Designing a minibinder against a cytidyltransferase-like domain

The target is a cytidyltransferase-like domain-containing protein from Candidatus Uhrbacteria. The binding site is a largely polar surface formed by a helix, the loop after it and the adjoining strand. All structures and outcomes here are computed, so each verdict reflects a predicted interface and no measured affinity.

Target sequence: MTRRVLIFGTFDGFDAGHQFVIAEAAKKGSDLVVAVARDTHVQTLKKKNPKNTQEVRAKRVSEDPHVSQVVLSDETLGTYQILDEINPDVIALGFDQDALKTDITQWMHMHNRSIPIETLSYFPE

Starting binder, 66 residues: MTPYERGQRYLREHPELAELADRYRERLGGNPESVVFEADKAGRPRVITSDPEARRAIEALIARLR

The binder's first helix begins beside target residues 62 to 68, while its two strands and nearby loops reach from target Glu55 to Leu72. Every mutation is in the binder, and each candidate is built on and compared with the running best, initially the starting design.

1. With T2F, the modelled interface deteriorates. Binder Thr2, just ahead of the first helix, rests against target Glu63 and Pro65, whereas the phenylalanine variant cannot be placed reliably. A large aromatic ring may fit poorly at this polar edge.

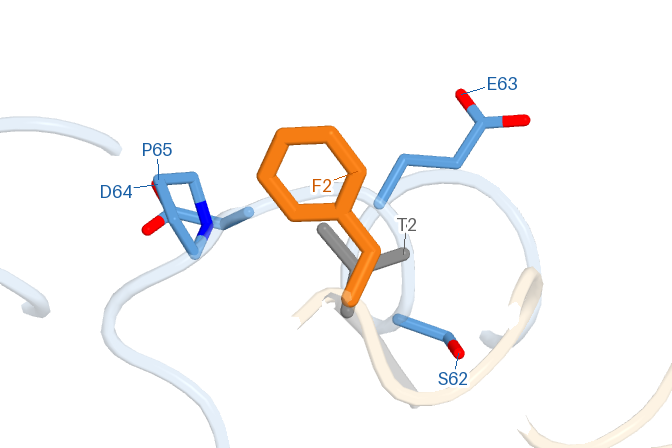
T2F near target Glu63 and Pro65, with the old side chain gray, the new one orange and target residues blue. Here and below, any dashes link polar atoms that lie close in one sampled model; only those that persist from model to model count as bonds in the text.

2. P3N and K41A together reduce predicted binding. Binder Pro3 sits against target Ser62, Val67 and Ser68, and binder Lys41 hydrogen-bonds from its loop to target Ser68 and the Ser30 backbone. Alanine cannot make those side-chain bonds, and asparagine brings a polar group into the proline's place. No dependable pose emerges, and either mutation could be responsible.

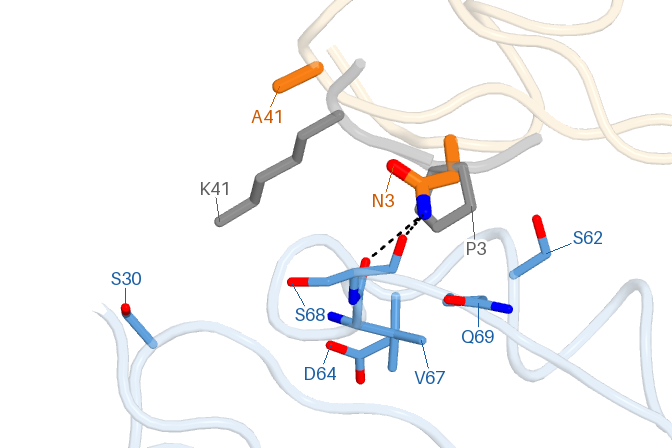
P3N and K41A with target Ser30, Ser62, Val67 and Ser68.

3. E26A leaves predicted binding unchanged. This position in the binder's second helix has no lasting target contact as glutamate or alanine, which probably explains the tolerance. The running best keeps Glu26.

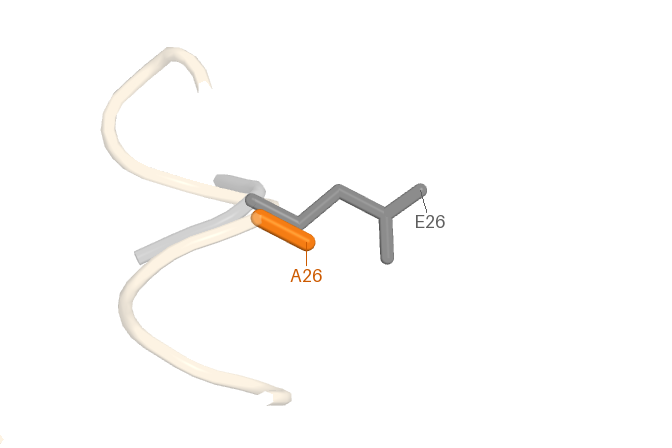
E26A, with no target residue close enough to be drawn.

4. Combining Y4M and E38D makes the modelled interface deteriorate. Binder Tyr4 lies against target Lys59, Ser62 and Glu63 and shares a backbone hydrogen bond with Ser62, while binder Glu38, in the first strand, touches target Gln69. The variant's placement is uncertain. Losing the broad ring may matter, but the shortened acid is not tested separately.

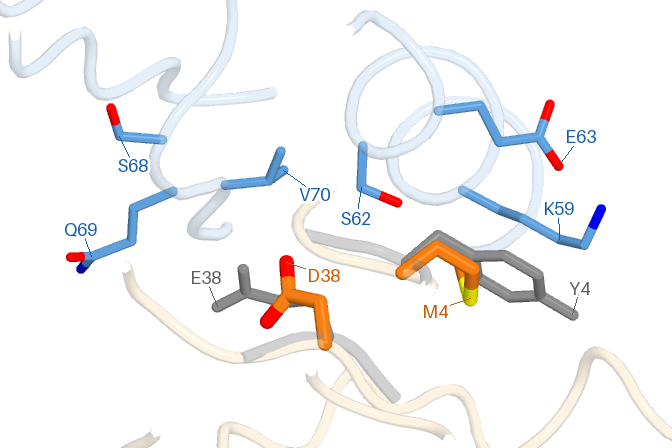
Y4M and E38D with target Lys59, Ser62, Glu63 and Gln69.

5. For P3Y with T49I, predicted binding is reduced. Tyrosine is far bulkier than the proline that fits against target Ser62, Val67 and Ser68, whereas binder Thr49, in a loop, only grazes target Glu55. Crowding at position 3 is a plausible reason that no convincing complex forms, though isoleucine may contribute.

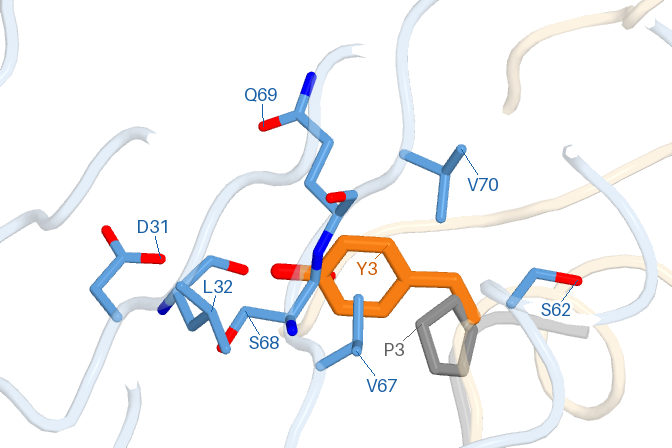
P3Y laid onto the earlier design's pose, with target Ser62, Val67 and Ser68.

6. After S34A, the modelled interface holds steady. Serine and alanine at this binder loop position both just brush target Glu55, so the hydroxyl appears dispensable. Binder Glu38 gains a hydrogen bond to the target Val70 backbone without evident benefit, and the mutation is not kept.

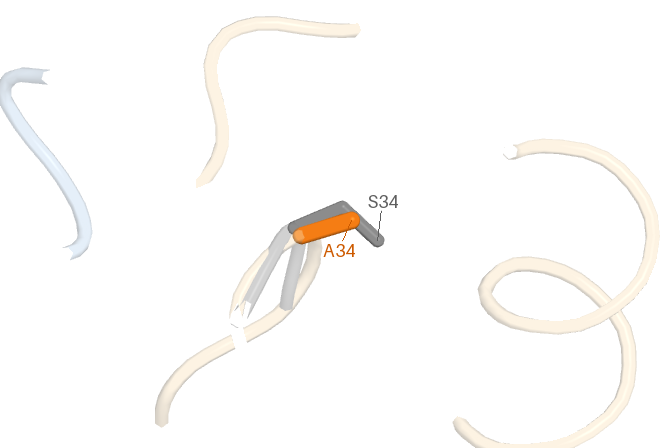
S34A, with no target residue near enough to appear.

7. D40G paired with S50A reduces predicted binding. Binder Asp40 makes only glancing contact with target Ser68, but binder Ser50 hydrogen-bonds to target Glu55 through both backbone and side chain. Alanine removes that hydroxyl, and glycine may loosen the first strand. Either could account for the lack of a trustworthy pose.

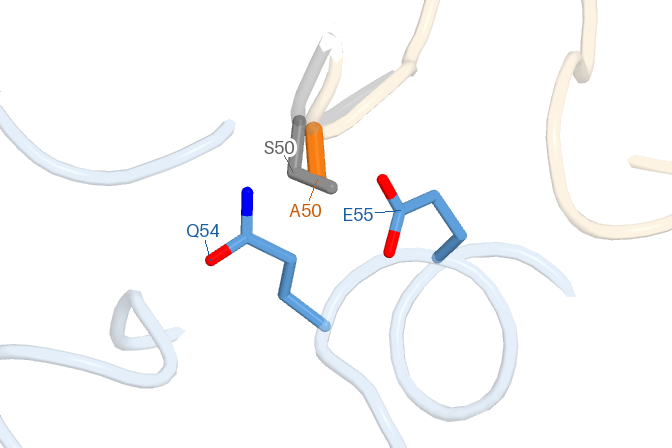
S50A laid onto the earlier design's pose, with target Gln54 and Glu55.

8. The modelled interface deteriorates with T2D. Threonine's contacts with target Glu63 and Pro65 give way to an uncertain binding mode. Aspartate may be repelled by target Glu63 and Asp64. Taken with T2F, this suggests that the position suits a small, uncharged residue.

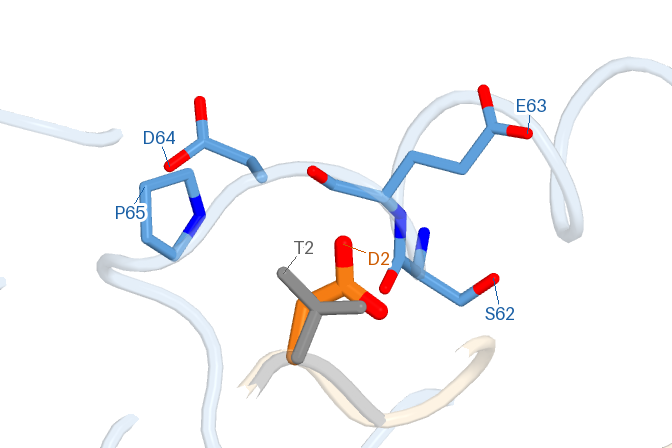
T2D laid onto the earlier design's pose, with target Glu63, Asp64 and Pro65.

9. With K41R and R46Q, predicted binding is unchanged. Binder Arg41 preserves lysine's hydrogen bonds to target Ser68 and the Ser30 backbone. In the binder's second strand, Gln46 trades arginine's packing on target Val71 for a hydrogen bond to the Val70 backbone. Binder Glu38 also engages Val70, and binder Asp40 meets target Gln69. The added contacts bring no net gain, and neither mutation is carried forward.

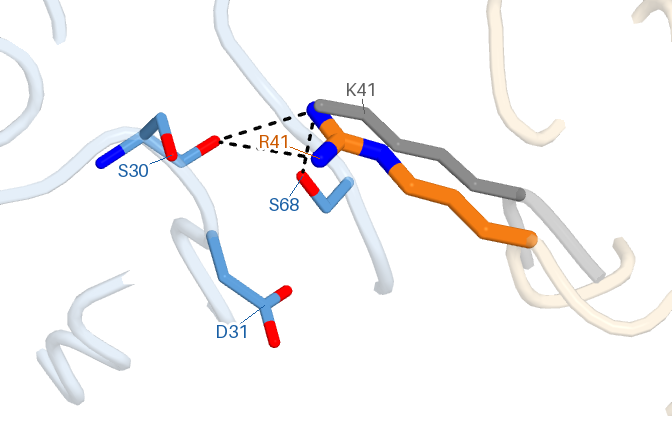
K41R with target Ser30, Asp31 and Ser68.

10. Predicted binding is reduced when P3N is joined by S50R. Proline's packing around target Ser62 and serine's hydroxyl bond to target Glu55 are both disturbed, and the binder finds no reliable position. Arginine complements glutamate in charge but may be too long here. Both P3N candidates carry a second mutation, so asparagine's own effect remains unresolved.

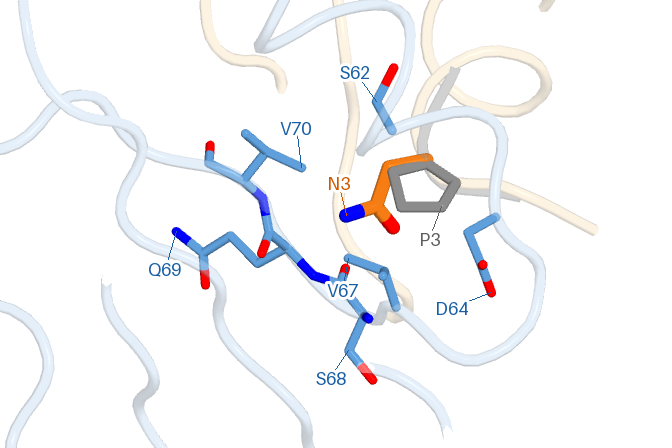
P3N laid onto the earlier design's pose, with target Ser62, Val67 and Ser68.

11. Under P3L and S34E, the modelled interface deteriorates. Leucine keeps position 3 nonpolar but needs more room against target Ser62, Val67 and Ser68. Glutamate replaces a serine that skims target Glu55, potentially bringing like charges together. With the pose unresolved, crowding and repulsion both remain possible causes.

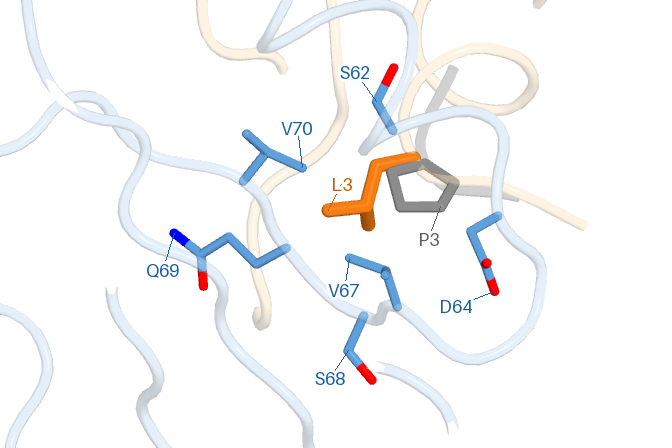
P3L laid onto the earlier design's pose, with target Ser62, Val67 and Ser68.

12. I48M leaves predicted binding essentially unchanged. In the binder's second strand, isoleucine contacts target Glu55, Ala58 and Leu72. Methionine retains the last two and exchanges Glu55 for Val70, whose backbone again bonds to binder Glu38. This greasy patch seems to accept either hydrophobic side chain, and Ile48 stays.

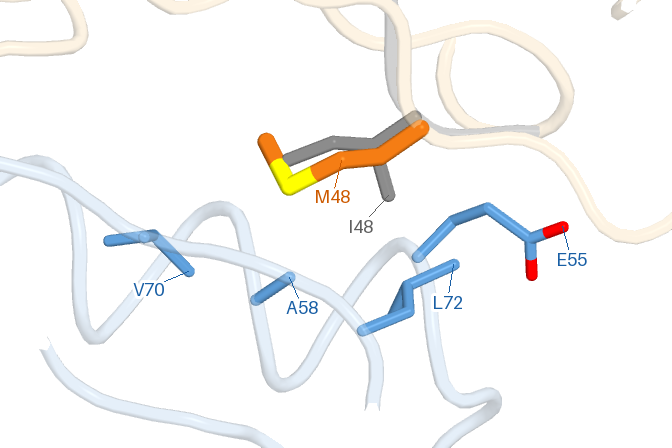
I48M with target Glu55, Ala58, Val70 and Leu72.

13. V36E together with R46F reduces predicted binding. Binder Val36, in the first strand, lies against target Glu55 and Lys59, and binder Arg46 against target Val71. The variant has no well-defined placement. A new charge beside Glu55 may be costly despite the nearby lysine, or the rigid ring may not fit where arginine and glutamine do.

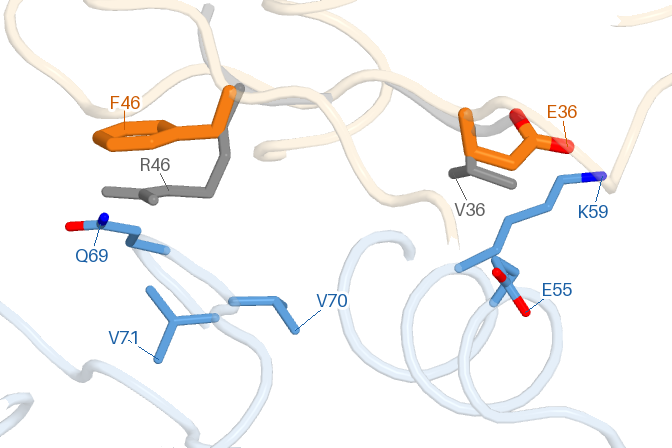
V36E and R46F with target Glu55, Lys59 and Val71.

14. With P3A, the modelled interface improves. Alanine gives up proline's packing on target Val67 and Ser68, keeps contact with Ser62 and adds a backbone-to-backbone hydrogen bond to it. Unlike proline, alanine has a backbone NH to donate, and its small size may permit a close approach that asparagine, tyrosine and leucine hinder. Binder Glu38 also packs against target Val70 and bonds to its backbone, though that bond appears in unimproved candidates too. This becomes the running best.

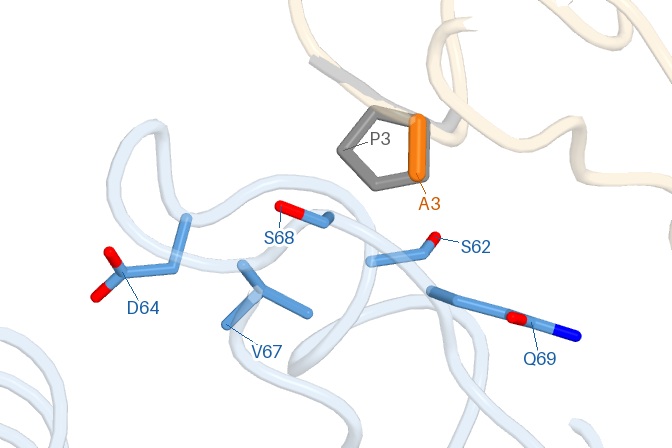
P3A with target Ser62, Val67 and Ser68.

15. Adding E33D and E38V improves predicted binding by a large margin. In the running best, binder loop residue Glu33 touches target Val56. Aspartate keeps that contact and forms a salt bridge with target Lys59, suggesting that the shorter acid places its charge better. Binder Val38 loses glutamate's packing on target Gln69 and Val70 and its bond to the Val70 backbone, only skirting those residues and Ser62. Its contacts do not explain a gain, although valine generally favors strands. Neither mutation can be credited alone, and both are carried forward.

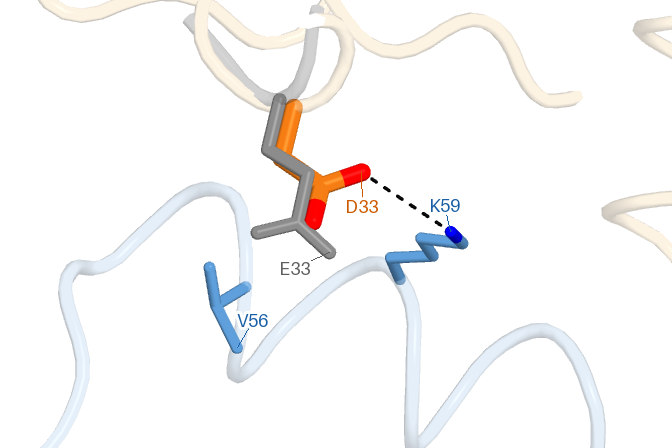
E33D with target Val56 and Lys59.

16. With K41R on its own, predicted binding is unchanged. Arginine keeps the hydrogen bond to the target Ser30 backbone but exchanges lysine's Ser68 contacts for packing on target Asp31. The trade appears even, so Lys41 remains.

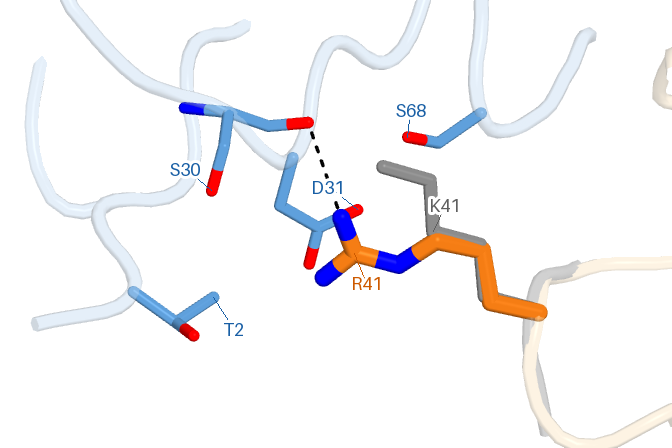
K41R with target Ser30, Asp31 and Ser68.

The best design overall is candidate 15, carrying P3A, E33D and E38V. Its interface is confidently modelled, and its predicted binding is greatly improved over the start.

Final binder: MTAYERGQRYLREHPELAELADRYRERLGGNPDSVVFVADKAGRPRVITSDPEARRAIEALIARLR

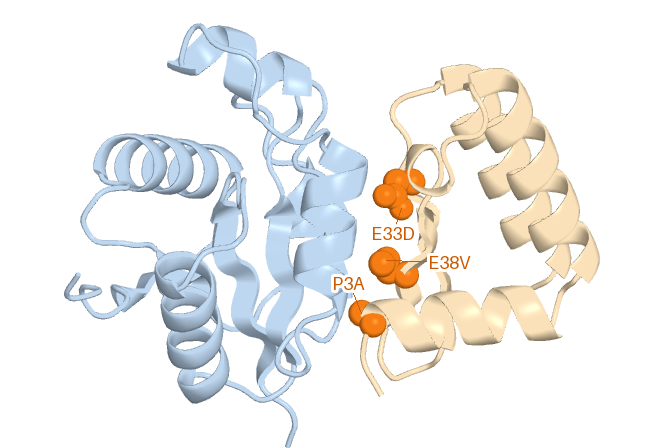
The whole final complex, with the target pale blue, the binder pale orange and side chains that differ from the start as orange spheres.

For this target, the predictions favor a close backbone approach to target Ser62. That means a small, uncharged residue such as threonine at binder position 2 and alanine at 3, with Tyr4 retained against the target helix and Arg6 bonding to the target Ser68 backbone. Aspartate at binder position 33, pairing with target Lys59, is favored in combination with valine at 38.

The rest of the modelled interface rests on a hydrophobic residue at binder position 48 against target Ala58, Val70 and Leu72, and a long basic residue at 41 reaching the target Ser30 backbone. Binder Val36 and Ser50 are worth retaining beside target Glu55, although neither is tested alone. Binder Arg46 lies on target Val71 and forms a salt bridge with Glu85 in the final model, while glutamine there is tolerated in an earlier candidate.

The predictions argue most directly against aromatic bulk or negative charge at binder position 2. On the weaker evidence of paired mutations, they also disfavor larger side chains at 3, new acids near target Glu55 and loss of the Ser50 hydroxyl.